# Side-chain replacements in an antibody Fv against a CdiA-CT RNase A domain

The target is a bacterial CdiA-CT RNase A domain-containing protein from Actinomycetes.

Target sequence: MLAGKTPVLVHNSNCNLAQHEAAGGHAIARLVGKTDAELAARNIRYSSTFTDLAAAERATGGNLAANQGQVSQWLSGNGRRLVINGPMSAADGRVYERATQSILSPSGVTTVLQRNPSMPNGYHIVTSYPSP

Starting heavy (HC) and light (LC) chains, each numbered sequentially: VH: DVQLQESGPSLVKPSQTLSLTCSVTGDSISSGIWSWIRKFPGNRLEYMGYVYDDDLIYYNPSLKSRISITRDTSKNQYYLDLNSVTTEDTATYYCANHHGEYWGQGTLVTVSA VL: DIVLTQSPATLSVTPGNSVSLSCRASQSVGKNLHWYQQKSHESPRLLIKYASILESGIPSRFSGSGSGTDFTLSINSVETEDFGMYFCQQDYQQPYTFGGGTKLEIK

The predicted pose of the binder on its target:
């Protein structure tokens, strides 16, 4: 991890997106730090980005914590993937609305998990993105 | 500018398969999560399931042995198949995006001999 | 399954008055509680997400509050276009469930 920084404010999220990306996720490559031009270039109604990696880890970690019951229930079963939704700080991302060509604040975060026995918690994050 | 439209039969006989199509315009189904919801007579809503991609499909456990949700990204459509229907499956069927921002207008399906 | 109990089942109101609709969850859903309106012969319409966030395009007379198990939808100065059914919905735990609804009707 980065030298010289105490991770007190992120310890409750337990979310290292780089580790999940190495396991097969694509949240960092697709959804962190994107410019308005990059968002506008997508062919979807809402395209979104976290402002930076710290914001992505805060929002995604918060979503995991807020949905711990659903994640635990899923892990005890046999499903391959799970989607969870939760609120996030509006400051941690941006949502581009194609119809109005305008930027909205996110109200929530959507995170997709995949069962992965090689990961410490038994899953990796496939993707995570702000939602309007 | 996003529109969802359900299509399929309005009458299905008991024991047959109910098959519906949701056609999506103004958005791409390949990068979203897309749902089926139904409303029974008497205003009870049931979340039936959703599809994200070929590896992430959710079915309500009450339906899991009978329900299939699939998609065709080249047509920008996704589908509901409900097997072995009974009169208790009579409902208005809606397609919607996962967050409920966009809904089709709904299609009433009656299961009757 | 998480049961959402809405009360009252029917609420009669004169336009211009304010109302509050209740949704109670059988166990905590945190903030993962959303409100929909459905008028006769129409599709459901999202009003409030995550208990209190107003959906874009929804009039500001609508507001929501609560967390955990107890949630309220408030309509300040009801208008004639507001009559219809109101449903709460949770996406905290599968299966995702809806409340039984509150019918808002003219007094």
């Amino acid at each position: 991890m980065l030298a010289g920084k105490t991770p007190v404010l992120v310890h409750n999220s337990n979310c290292n997106l780089a580790q999940h990306e190495a396991a097969g996720g694509h949240a960092i490559a697709r959804l962190v730090g994107k410019t308005d031009a990059e968002l506008a270039a997508r062919n979807i109604r809402y395209s979104s980005t976290f402002t930076d990696l710290a914001a992505a880890e805060r929002a995604t970690g918060g979503n995991l914590a807020a949905n711990q019951g659903q994640v635990s229930q899923w892990l005890s079963g046999n499903g391959r993937r799970l989607v969870i939704n939760g609120p996030m700080s509006a400051a941690d991302g941006r949502v581009y609305e194609r119809a109005t060509q305008s930027i909205l604040s996110p109200s929530g975060v959507t995170t997709v998990l995949q069962r992965n026995p090689s990961m410490p918690n038994g899953y990796h994050i496939v993707t995570s993105y702000p939602s309007p | 500018d996003v529109q969802l439209q359900e299509s399929g039969p309005s009458l299905v006989k008991p024991s047959q398969t109910l098959s519906l199509t949701c056609s999506v315009t103004g958005d791409s189904i390949s990068s979203g999560i897309w749902s089926w919801i139904r409303k029974f007579p008497g205003n009870r809503l049931e979340y039936m399931g959703y599809v994200y991609d070929d590896d992430l499909i959710y079915y309500n456990p009450s339906l899991k042995s009978r329900i299939s949700i699939t998609r065709d990204t080249s047509k920008n459509q996704y589908y509901l198949d409900l097997n072995s229907v009974t009169t208790e499956d009579t409902a208005t069927y809606y397609c919607a995006n996962h967050h409920g921002e966009y809904w089709g207008q709904g299609t009433l399906v009656t299961v009757s001999a | 399954d998480i049961v959402l109990t809405q009360s009252p089942a029917t609420l009669s109101v004169t336009p211009g008055n304010s109302v509050s609709l209740s949704c109670r969850a059988s166990q905590s859903v945190g903030k993962n509680l959303h409100w929909y309106q459905q008028k006769s012969h129409e599709s459901p319409r999202l009003l409030i997400k995550y208990a209190s966030i107003l959906e874009s395009g929804i009039p500001s007379r609508f507001s929501g509050s609560g967390s955990g198990t107890d949630f309220t939808l408030s309509i300040n100065s009801v208008e004639t276009e507001d009559f219809g059914m109101y449903f709460c919905q949770q996406d905290y735990q599968q299966p995702y469930t809806f409340g039984g609804g509150t019918k808002l009707e003219i007094k």

All structures and binding effects described here are computed predictions, not experimental measurements.

## HC H98Y and LC Y96N

This mutant is predicted to impair binding severely. In the starting design, HC His98 hydrogen-bonds to target Asn85, while LC Tyr96 grazes target Gln70 and Val83. The mutant cannot be placed reliably on the target, so the cause is unclear, and the starting design remains the parent.

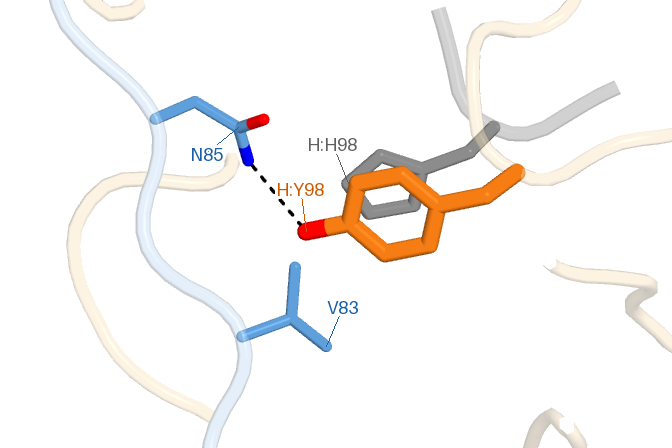
HC H98Y near target Val83 and Asn85, with the old side chain gray, the new one orange and target residues blue. Each close-up shows one of several predicted models, with close polar atoms joined by dashes; the text follows the consensus of the predictions, so the two can differ.

## LC Q93W

This replacement is expected to enhance affinity. In CDR-L3, glutamine rests against target Gln73, whereas tryptophan also covers Gly69. Glycine leaves the helix surface open, which plausibly suits a broad ring. The pose shifts, and HC Asp27 gains a salt bridge to target Arg45 as HC Asp53 loses one to Arg81. The mutant becomes the parent.

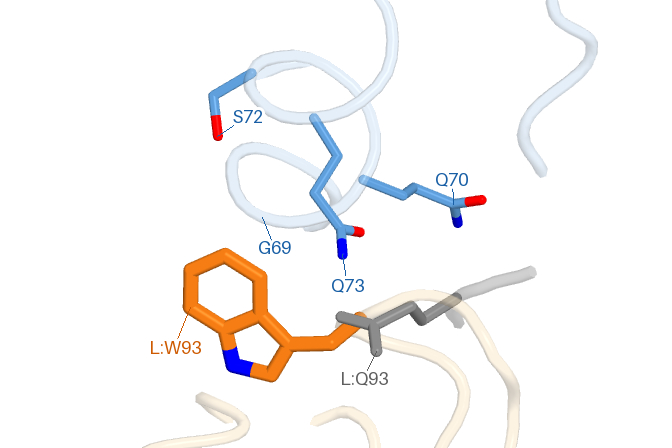
LC Q93W beside target Gly69, Gln70, Ser72 and Gln73.

## LC I53M and Q94S

Together these are predicted to be harmless. LC Met53 packs against target Pro87, which isoleucine only brushes. LC Ser94 keeps a backbone hydrogen bond to target Gln73 but loses glutamine's bond to Gln70. Gain and loss may cancel, and neither replacement is kept.

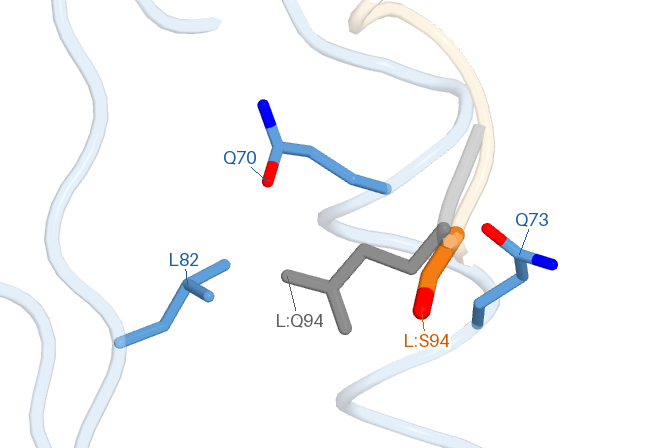
LC Q94S with target Gln70, Gln73 and Leu82.

## LC W93N

Asparagine here is expected to reduce affinity sharply. It hydrogen-bonds to the backbone of target Gln70 but gives up the ring's packing on Gly69 and Gln73. The pose moves, breaking the salt bridge from HC Asp27 to target Arg45. Surface coverage appears to matter more here than one polar bond, and tryptophan stays.

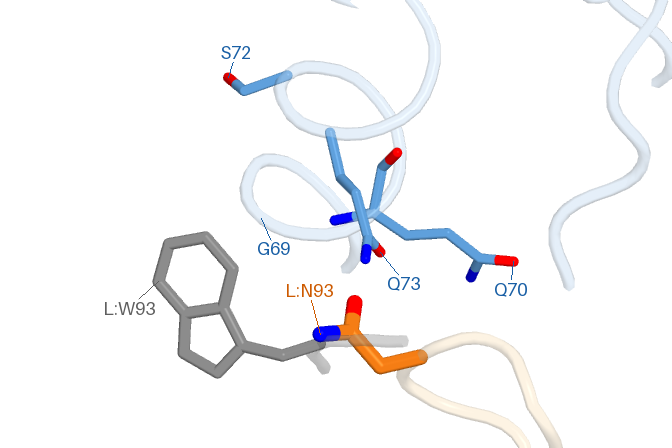
LC W93N beside target Gly69, Gln70, Ser72 and Gln73.

## HC L56H and LC Y92L

The pair is predicted to be harmful. In CDR-H2, His56 keeps leucine's contacts with target Arg81 and Leu82 but loses Val83. LC Leu92 touches target Asn67 instead of tyrosine's Ala66, Gln68 and Gly69, retaining a backbone bond to Gln70. Reduced packing may contribute, but the pose also shifts and neither replacement is isolated. The parent stands.

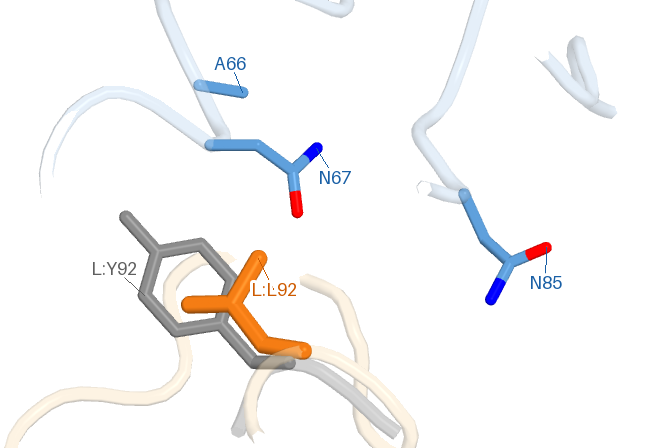
LC Y92L near target Ala66, Asn67 and Asn85, with the old binder laid onto the new pose.

## HC D27T and LC Y96L

The model predicts a large loss of affinity. Threonine lacks the charge that pairs HC Asp27 with target Arg45, and leucine lacks the hydroxyl and ring of LC Tyr96, which hydrogen-bonds and packs against target Gln70. Either loss could matter, but no dependable pose emerges, and both replacements are dropped.

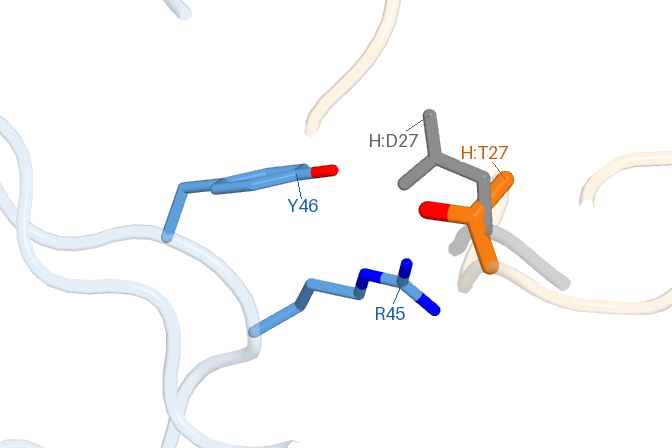
HC D27T near target Arg45 and Tyr46, with the mutant laid onto the parent's pose.

## LC D91N and Y92K

This mutant is predicted to improve binding. LC residue 91 moves its backbone hydrogen bond from target Gln70 to Asn85, where it also packs. LC Lys92 trades tyrosine's packing for a hydrogen bond to the backbone of target Ala66 and keeps a backbone bond to Gln70.

In the shifted pose, HC Asp1 gains a salt bridge to target Arg98, while HC Asp27 loses its bridge to Arg45. The new polar contacts may explain the gain, though the credit cannot be divided. Both replacements enter the parent.

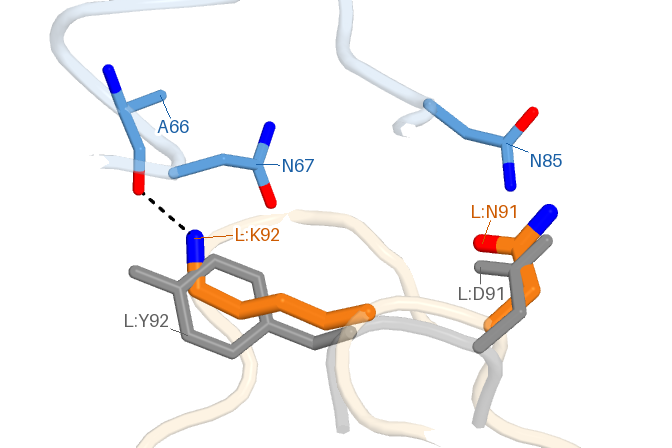
LC Y92K and D91N near target Ala66, Asn67 and Asn85, with the old binder laid onto the new pose.

## HC Y102F and LC Y50H

These replacements are predicted to be very harmful. HC Phe102 still packs against target Arg45 and Tyr46 but cannot make tyrosine's hydrogen bonds to them. In CDR-L2, Tyr50 spans target Gly86, Pro87, Ser107 and Gly108, whereas the smaller histidine reaches only Ser107. HC His99 also loses its bond to target Thr110. This mutant alone cannot assign blame, and it is set aside.

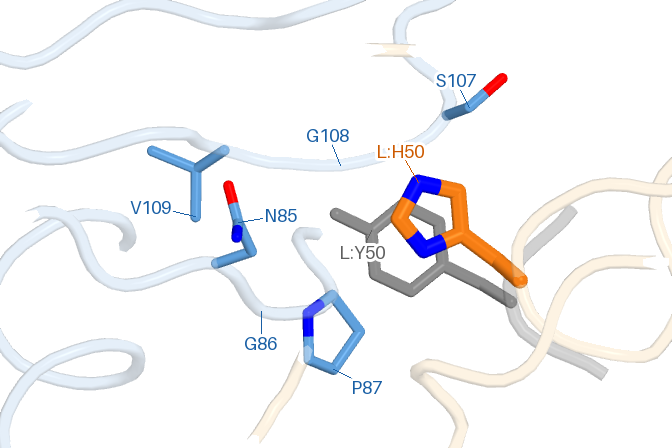
LC Y50H with target Asn85, Gly86, Pro87, Ser107, Gly108 and Val109.

## HC Y102M and LC E55L

This combination is expected to enhance affinity. HC Met102 keeps only the packing on target Arg45, so tyrosine's hydrogen bonds appear dispensable. Neither glutamate nor leucine at LC 55 contacts the target consistently. Meanwhile, HC His99 switches its hydrogen bond from target Thr110 to Tyr129 and packs against both, suggesting an indirect benefit in CDR-H3. Both replacements are carried forward.

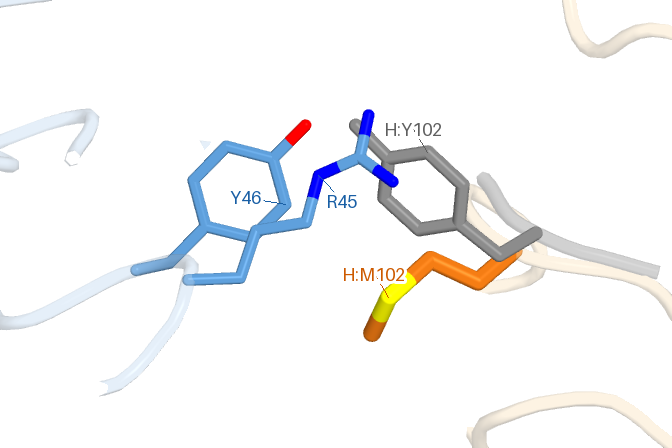
HC Y102M beside target Arg45 and Tyr46.

## HC H98F

Phenylalanine is predicted to be harmless. It exchanges histidine's hydrogen bond to target Asn85 for packing on Val83 and Asn85, while HC Ile33 loses contact with Val83 and HC Glu101 with target Pro132. The trade looks even, so histidine stays. Ring size alone therefore seems unlikely to explain the earlier mutant containing H98Y.

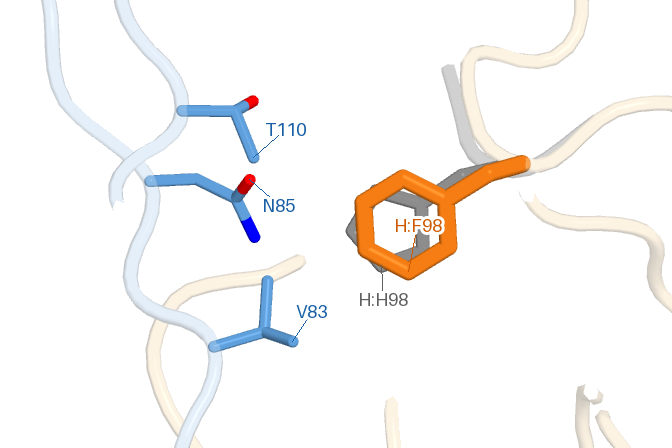
HC H98F with target Val83, Asn85 and Thr110.

## HC H99W and LC K49L

This mutant is predicted to impair binding. HC Trp99 lies against target Tyr46 and Pro132, abandoning histidine's packing on Thr110, Tyr129 and Ser131 and its bond to Tyr129. In the framework, LC Leu49 keeps target Ser107 but loses lysine's packing and hydrogen bond at Pro132. A new salt bridge from HC Glu101 to target Arg45 apparently cannot compensate, and the parent is retained.

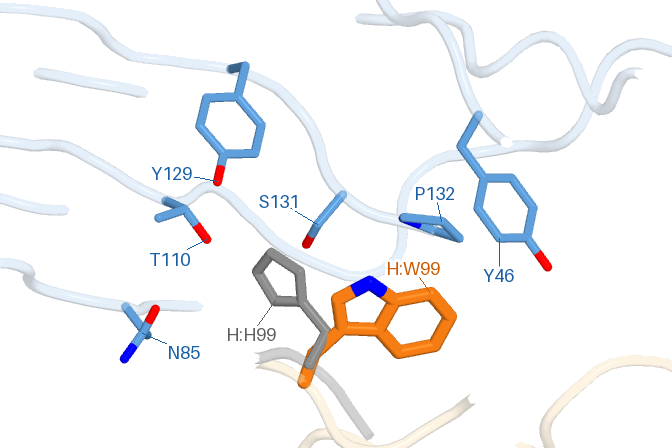
HC H99W among target Tyr46, Asn85, Thr110, Tyr129, Ser131 and Pro132.

## HC L56A and LC Y96F

Affinity is expected to stay about the same. HC Ala56 keeps target Arg81 but loses leucine's contacts with Val83 and Val112. LC Phe96 forfeits tyrosine's hydrogen bond to target Asn85, which it scarcely touches. Those contacts seem expendable in this parent, though neither replacement is adopted.

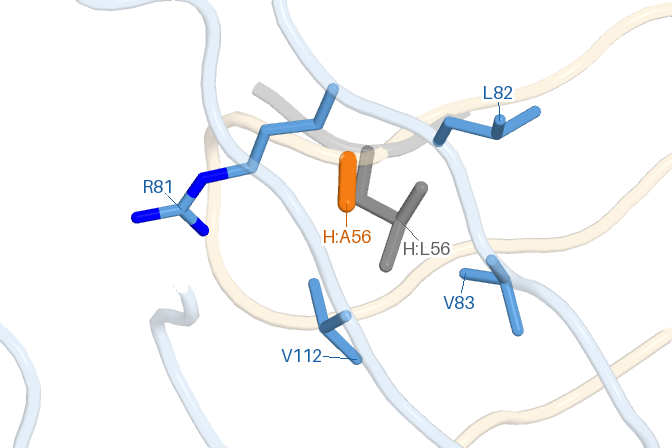
HC L56A with target Arg81, Leu82, Val83 and Val112.

## HC L56I and LC N91F

The pair is expected to reduce affinity. HC Ile56 keeps target Arg81 and Val112 but loses Val83. LC Phe91 packs on target Asn85 without the former backbone hydrogen bond, and HC His99 trades its bond to target Tyr129 for bonds to Asn85 and Thr110. Since the mutant with HC Ala56 tolerates losing Val83, the bulky LC Phe91 is the likelier, though unproven, cause. Neither is kept.

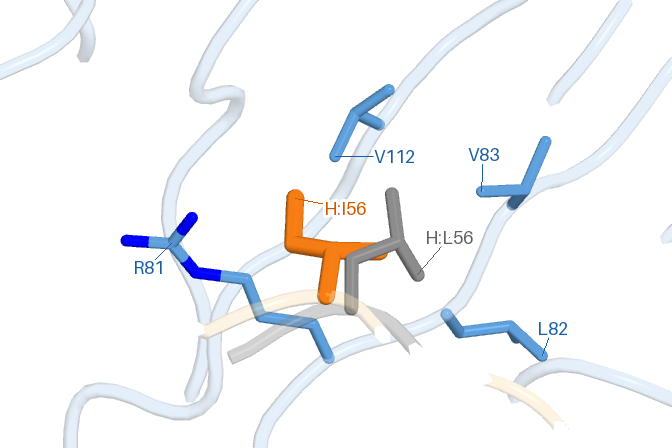
HC L56I with target Arg81, Leu82, Val83 and Val112.

## LC Y50H

On its own, this replacement is predicted to be very harmful. Histidine touches only target Gly86, losing Pro87, Ser107 and Gly108, and HC His99 stops packing on target Tyr129. The flat, glycine-rich patch appears to need tyrosine's longer reach, which could also account for the earlier pairing with HC Y102F. Tyrosine stays.

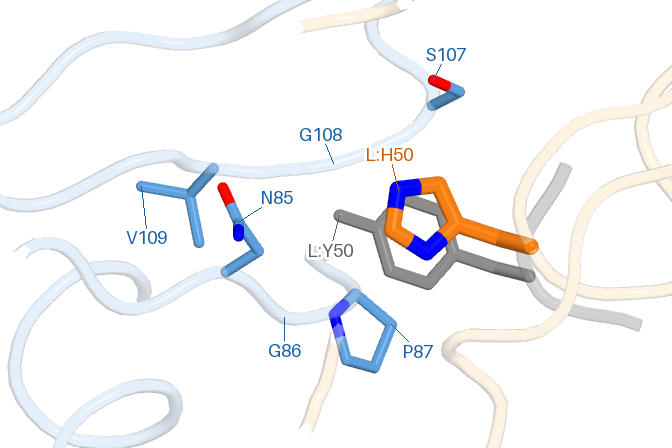
LC Y50H with target Asn85, Gly86, Pro87, Ser107, Gly108 and Val109.

## What the target wants from a binder

The best design carries HC Y102M and LC E55L, D91N, Y92K and Q93W, and is predicted to bind far better than the starting design.

Final sequences: VH: DVQLQESGPSLVKPSQTLSLTCSVTGDSISSGIWSWIRKFPGNRLEYMGYVYDDDLIYYNPSLKSRISITRDTSKNQYYLDLNSVTTEDTATYYCANHHGEMWGQGTLVTVSA VL: DIVLTQSPATLSVTPGNSVSLSCRASQSVGKNLHWYQQKSHESPRLLIKYASILLSGIPSRFSGSGSGTDFTLSINSVETEDFGMYFCQQNKWQPYTFGGGTKLEIK

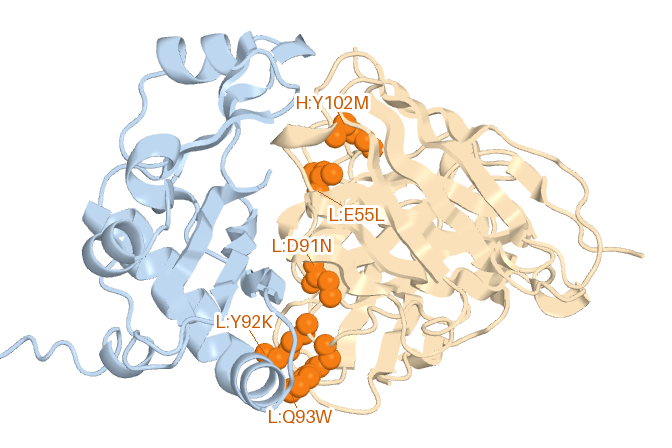
The final complex, with the target pale blue, the binder pale orange and side chains that differ from the start as orange spheres.

The predictions most clearly favor large aromatic side chains over two glycine-containing surfaces: LC Tyr50 on target Gly86, Pro87, Ser107 and Gly108, and LC Trp93 on the helix at target Gly69.

With evidence only from paired replacements, they also favor LC Asn91 at target Asn85, LC Lys92 at the Ala66 backbone, HC His99 at Tyr129, LC Lys49 at Pro132, and HC Met102 at Arg45 together with LC Leu55. In the final model, HC Asp1, Asp53 and Asp55 pair with target Arg98, Arg81 and Arg80, respectively, although none is varied.

HC 98 appears to accept histidine or phenylalanine, and alanine at HC 56 is tolerated alongside phenylalanine at LC 96. The predictions argue most firmly against smaller polar side chains at LC 50 and 93, and more tentatively against bulky rings at HC 99 and LC 91 or loss of the ring at LC 96.